Side-chain replacements in a minibinder against an Accumulibacter LprI-like protein

The starting design was a 63-residue, three-helix minibinder that lay against the target mainly through its first two helices. The target was the lysozyme inhibitor LprI-like N-terminal domain-containing protein from Candidatus Accumulibacter, possibly just one domain of it.

Target sequence: MIGINGNALAPMVALIAICWLGIQENAWAANQDCTQAVSSAEMLTCANQRYEAADAELNRIYQQLASQLPQQRRGQLKAAQKAWIVFRDQNAAFVAGAAEGGTQYPILQVSELAEMTEQRTQQLQAHIQ

Starting design: ETEEERRAFEGLKALSQKAKEAGLPEVAEQLRRGFFREWRRTGDPEQALETIRQAYAEYRRSQ

This is the structural model for those sequences.
């Protein structure tokens, strides 16, 4: 039985492996080089740009999946997406809540929104024929 | 922003620049994404930076 190995190292190894395995031409082309950001304002701008790109891609993938489904299945997809949006917003607020009152709160909130939205796209992509 | 946050942001920029100078701009982007993920998880931006520094060092030793 293969158990779960050390948690502290697994996320960092997964980060590097995701870079290799998850390289996608459109994702790389859409990203601005925000590695130079050092101010809270620049960090928030970059987080917003990431989120806007993720949202646009999710909408594209959602429409592609919906176009392949009969009406009953499209209704199920729509209901699932509405519930996910509520969860997304509440979860991002919860995660960022540790930074209450600081300039980092919106940065952490939007970066979580972006990551959740990228992950949702992957979930929906798995259903596209 | 706090002094702790400012130090972490400056450190992240320096690390990203090091990765880009090594010809690894895609790794620099992944390090930045990992920094915010770790910061959200721990609530500690300086610890998040140190974790990302260690991950980059290990990556470089494997190259």
């Amino acid at each position: 039985m293969i158990g779960i190995n050390g948690n502290a190292l697994a996320p960092m190894v997964a980060l590097i492996a995701i870079c290799w395995l998850g390289i996608q031409e459109n994702a790389w082309a859409a990203n601005q080089d925000c590695t130079q950001a050092v101010s809270s304002a620049e960090m928030l701008t970059c987080a917003n740009q990431r989120y806007e790109a993720a949202d646009a891609e999710l909408n594209r993938i959602y429409q592609q999946l919906a176009s392949q489904l009969p009406q009953q299945r499209r209704g199920q997809l729509k209901a699932a997406q509405k519930a996910w949006i509520v969860f997304r917003d509440q979860n991002a607020a919860f995660v960022a809540g540790a930074a209450e009152g600081g300039t980092q709160y919106p940065i952490l909130q939007v970066s979580e929104l972006a990551e959740m939205t990228e992950q949702r796209t992957q979930q929906l992509q798995a259903h596209i024929q | 922003e706090t002094e702790e946050e400012r130090r972490a942001f400056e450190g992240l920029k320096a690390l990203s620049q090091k990765a880009k100078e090594a010809g690894l701009p895609e790794v620099a982007e992944q390090l930045r994404r990992g920094f915010f993920r770790e910061w959200r998880r721990t609530g500690d931006p300086e610890q998040a930076l140190e974790t990302i520094r260690q991950a980059y060092a290990e990556y470089r030793r494997s190259q």

Binder helix 1 ran along target T35, Q36, V38 and M43. Helix 2 reached from target C34 across I107 and L108 to the acidic E112, E115 and E118. All structures were computer models, and all binding effects were predicted from them, not measured. Each variant was built on and compared with the template, the best design up to that point.

1. The sequence containing R32Q was predicted to bind more tightly and became the template. Glutamine kept this helix 2 position's hydrogen bond to the target C34 backbone, but packed against target T35 instead of C34 as the pose shifted. The bond evidently needed no positive charge.

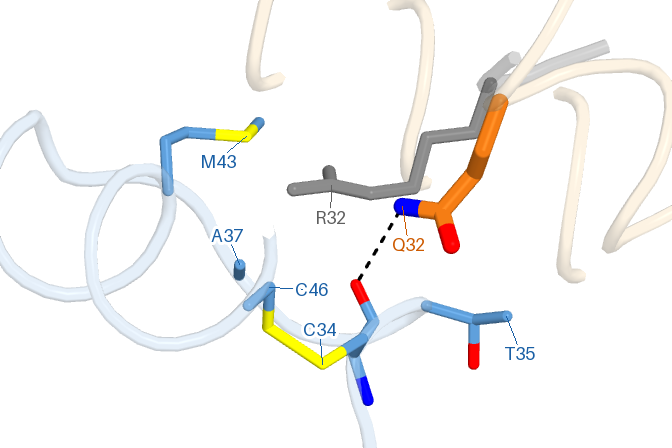
R32Q beside target C34, T35 and M43, with the old side chain gray, the new one orange and target residues blue. Throughout, dashed lines are the polar contacts of just the one model drawn; the text counts only contacts that most of the models share.

2. In silico, K20N lowered affinity and was dropped. The helix 1 lysine had formed a salt bridge with target D33 and a hydrogen bond with T35. Asparagine bonded to the target's T35 backbone and Q36 in a shifted pose, which apparently did not make up for the lost charge pair.

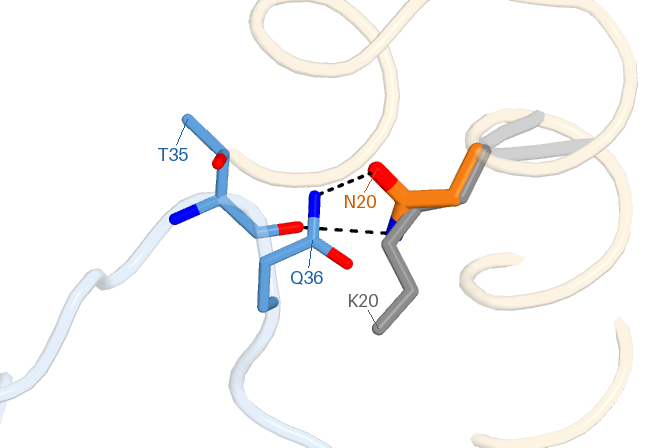
K20N near target T35 and Q36, with the old binder laid onto the new pose.

3. The model indicated that F9K weakened the interface. The helix 1 ring had rested on target V38, S39 and M43. Lysine kept only M43, adding hydrogen bonds to target S40 and Q104 as the binder moved. This largely nonpolar patch probably suited a ring better than a charge.

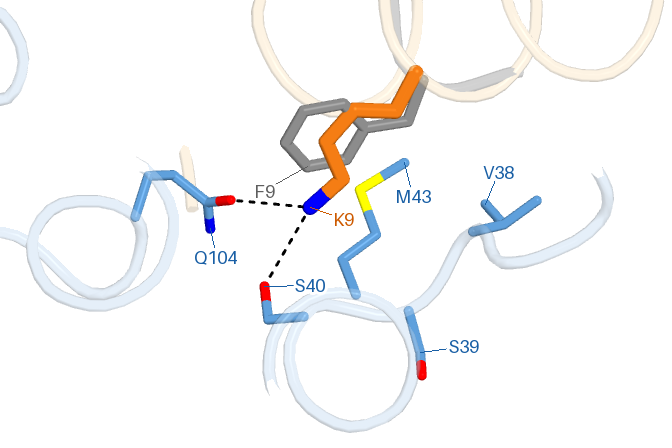
F9K among target V38, S39, S40, M43 and Q104, with the old binder laid onto the new pose.

4. When modeled, W39F appeared to impair binding severely, leaving no reliable placement for the binder. The helix 2 tryptophan had lain against target Q104 and L108, a surface that a smaller ring may have been unable to span.

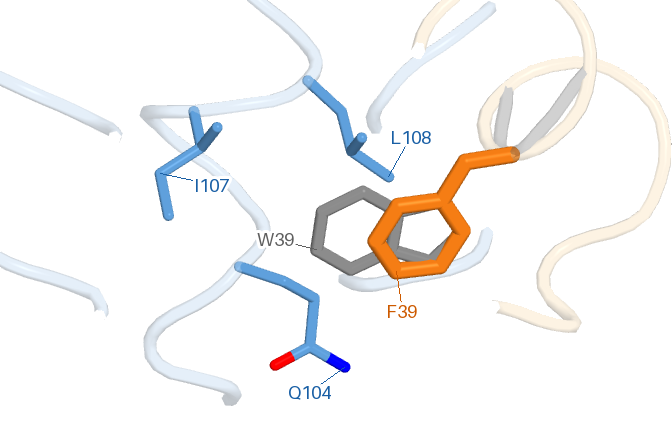
W39F near target Q104, I107 and L108, with the variant laid onto the template's pose.

5. With L12A, the binder was expected to bind far less readily and could not be placed with confidence. The helix 1 leucine had only grazed target M43, so contacts did not explain the loss. It may have supported the binder's own fold.

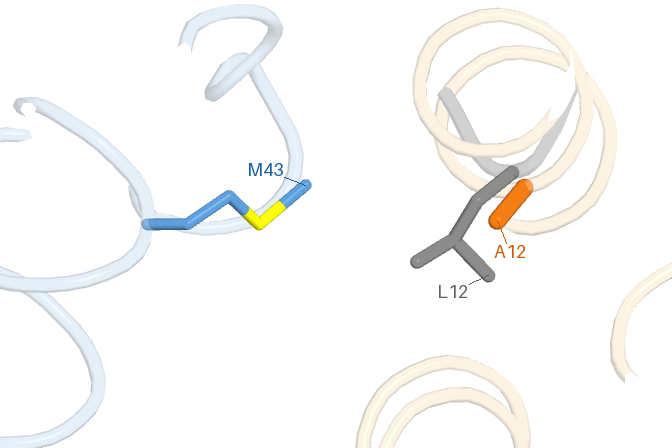
L12A near target M43, with the variant laid onto the template's pose.

6. The sequence containing Q32W was predicted to bind more tightly and became the template. In a shifted pose, tryptophan preserved the hydrogen bond to the target C34 backbone and spread across target C34, T35, M43 and C46. Its ring probably helped by covering sulfur-rich, nonpolar surface while still offering a hydrogen-bond donor.

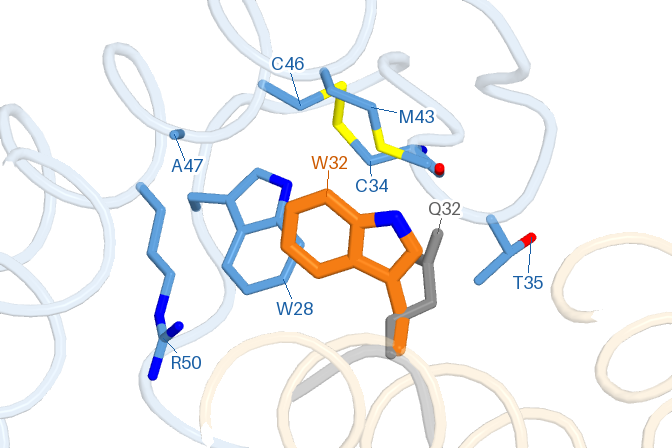
Q32W among target C34, T35, M43 and C46, with the old binder laid onto the new pose.

7. In silico, W39L sharply lowered affinity, and no dependable pose emerged. Leucine, like phenylalanine, failed to stand in for tryptophan against target Q104 and L108, suggesting that hydrophobicity alone was not enough.

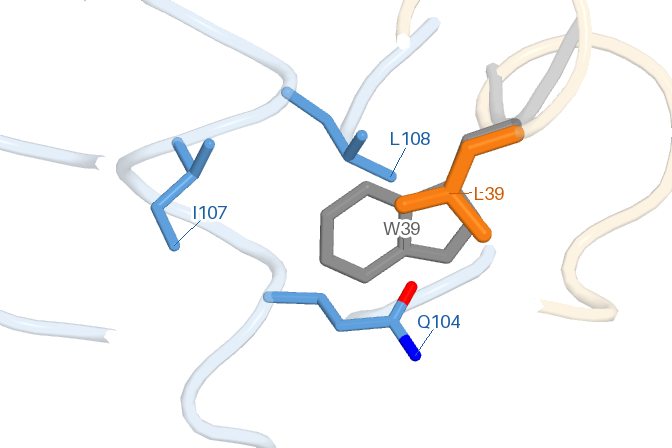
W39L near target Q104, I107 and L108.

8. The model indicated that K13E greatly weakened the interface, leaving the binder's position uncertain. The helix 1 lysine had leaned on target Q36 and V38 without a salt bridge. Glutamate's shorter stem may have packed poorly, or its charge may have been unwelcome on a face carrying target D33.

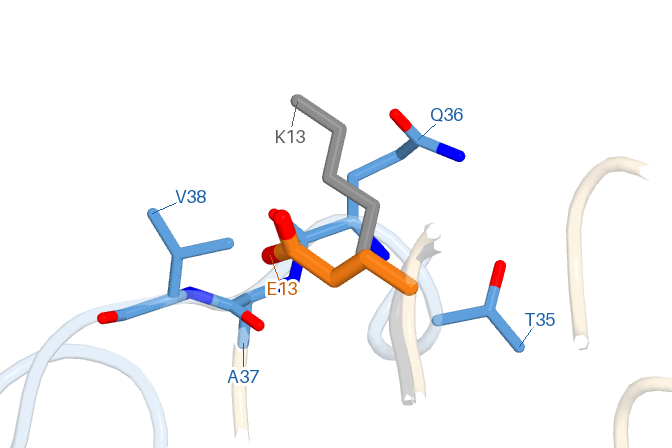
K13E near target Q36 and V38, with the variant laid onto the template's pose.

9. When modeled, W32E appeared to impair binding severely and gave no trustworthy pose. Glutamate lacked both the ring that had covered target M43 and C46 and a side-chain donor for the C34 backbone. Arginine, glutamine and tryptophan could all donate a hydrogen bond, so that ability probably mattered.

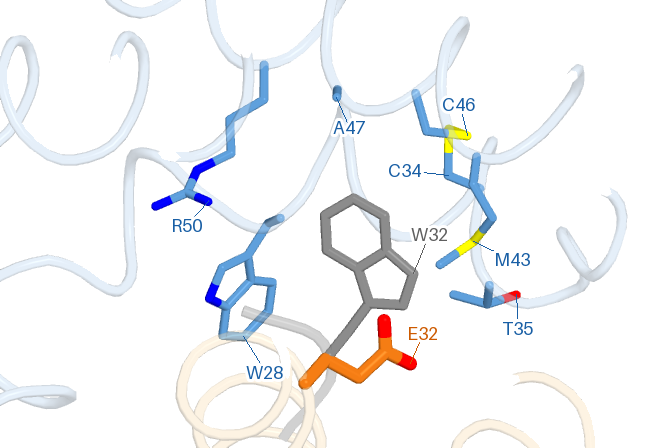
W32E among target C34, T35, M43 and C46.

10. With F36L, the binder was expected to bind more readily, and this variant became the template. The helix 2 phenylalanine had touched target M43, I107 and S111, whereas leucine kept only S111. The pose shifted and binder W39 gained contact with target I107, so the smaller side chain may have let its neighbor settle in.

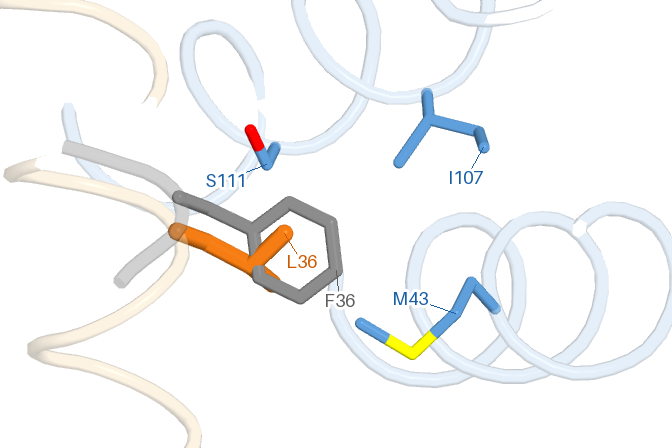
F36L near target M43, I107 and S111.

11. The sequence containing R40F was predicted to bind far more loosely. The helix 2 arginine, although near the positive target R50, had formed salt bridges with target E112 and E115 and a hydrogen bond with S111. Phenylalanine retained only the packing on target V95 and L108, and binder W32 and L36 also lost contacts. Leaving the acidic patch unpaired was the likely cost.

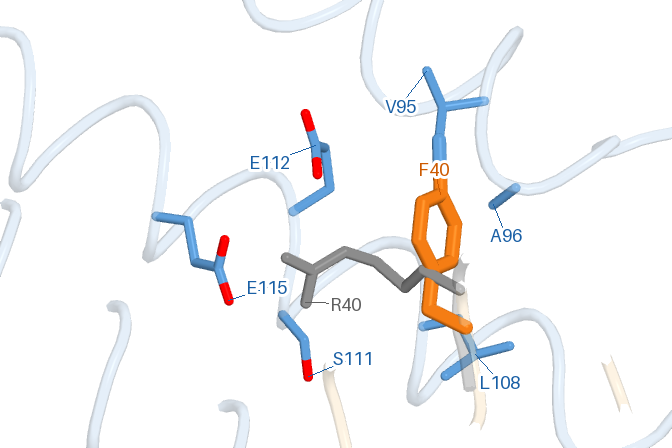
R40F among target V95, L108, S111, E112 and E115.

12. In silico, S16I+K20R sharply lowered affinity. In helix 1, isoleucine packed on target T35 as serine had, but arginine only brushed target Q32 and T35, losing lysine's salt bridge to D33 and hydrogen bond to T35. Binder W32 also lost its packing on target C34 and T35. The missing bridge echoed K20N, though neither replacement could be blamed alone.

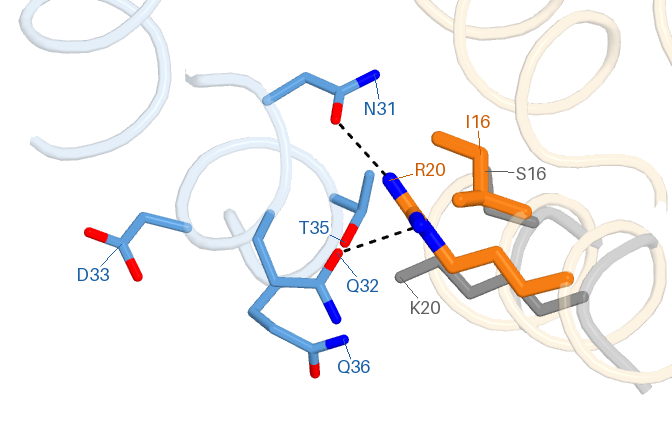
S16I+K20R near target Q32, D33, T35 and Q36.

13. The model indicated that E1F+E38L greatly weakened the interface. At the binder's N-terminus, phenylalanine gave up hydrogen bonds to target S40 and extended its packing to target M43, T103, Q104 and I107. Helix 2 position 38 had no lasting target contact before or after. The pose shifted and binder F9, E10 and W39 each lost some packing, but the two replacements' effects could not be separated.

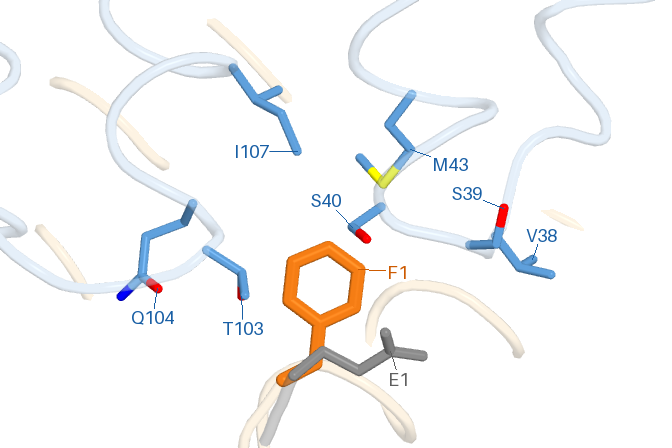
E1F among target S39, S40, M43, T103, Q104 and I107.

14. When modeled, E29F appeared to impair binding. Both side chains at this helix 2 position merely skimmed target T35. The pose shifted, but the contacts offered no clear explanation.

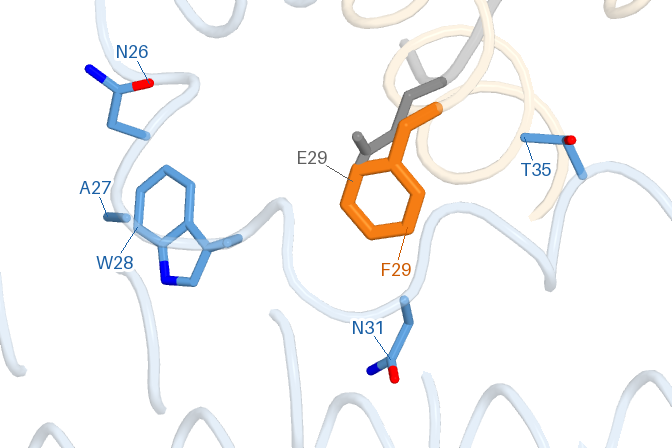
E29F near target W28, N31 and T35.

15. With R7Q, the binder was expected to bind about as before, and the template was kept. Neither side chain at this helix 1 position steadily touched the target, which fitted the lack of effect.

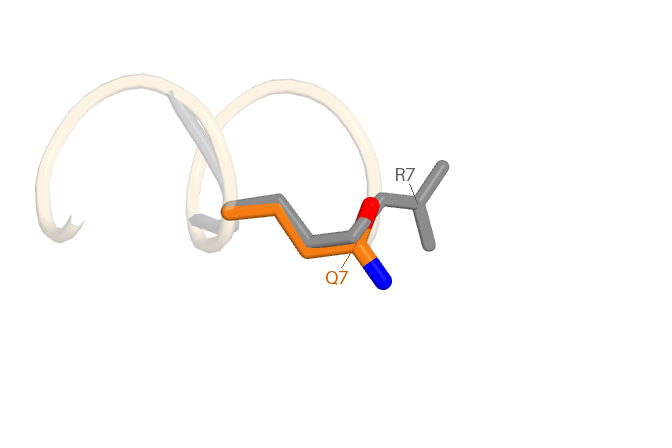
R7Q, with no target residue close enough to draw.

16. The sequence containing E5A was predicted to bind more loosely. The helix 1 glutamate had lightly touched target S40, T103 and Q104, while alanine reached only Q104. Binder E1 lost a hydrogen bond to target S40, so glutamate may have helped steady this polar edge.

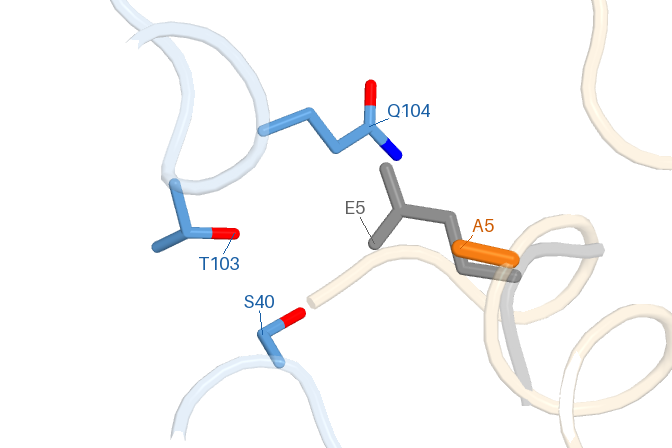
E5A near target S40, T103 and Q104.

17. In silico, A8V+E46A raised affinity and became the template. Neither position, in helices 1 and 3 respectively, had a steady target contact before or after. Binder E5 gained packing and a hydrogen bond with target Q104, and binder L36 reached target M43, although binder E1 lost a hydrogen bond to target S40. The benefit was presumably indirect and could not be assigned to either replacement.

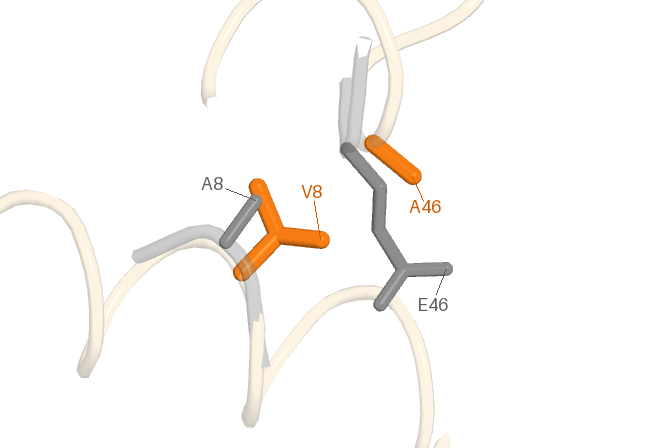
A8V+E46A, with no target residue close enough to draw.

The best design overall carried A8V+R32W+F36L+E46A. It was predicted to bind far better than the starting design, with a confidently modeled interface.

Final design: ETEEERRVFEGLKALSQKAKEAGLPEVAEQLWRGFLREWRRTGDPAQALETIRQAYAEYRRSQ

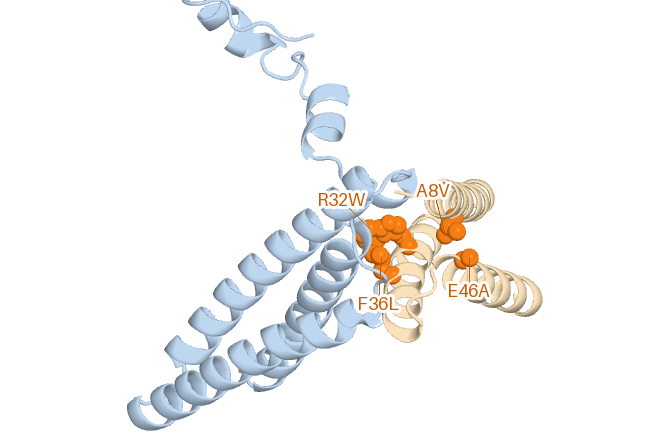
The final complex, with the target pale blue, the binder pale orange and side chains that differ from the start as orange spheres.

For this target, the predictions favored a largely nonpolar center flanked by charge pairs. Binder position 32 did best with tryptophan, covering target M43 and C46 while bonding to the C34 backbone. Position 39 needed tryptophan against target Q104, I107 and L108, and position 36 preferred leucine to phenylalanine. Binder F9 suited target V38 and M43, and binder K13 suited target Q36 and V38. On the flanks, the models favored binder R40 against target E112 and E115, and binder K20 against target D33. Binder R33 and R37 also paired with target glutamates but were never varied.

The predictions argued against glutamate at binder positions 13 and 32, smaller side chains at 39, and loss of the positive charge at 20 or 40. They also disfavored trimming binder L12 or E5 to alanine, however light their contacts looked. None of the variants that introduced phenylalanine improved predicted binding, even where the ring touched more of the target.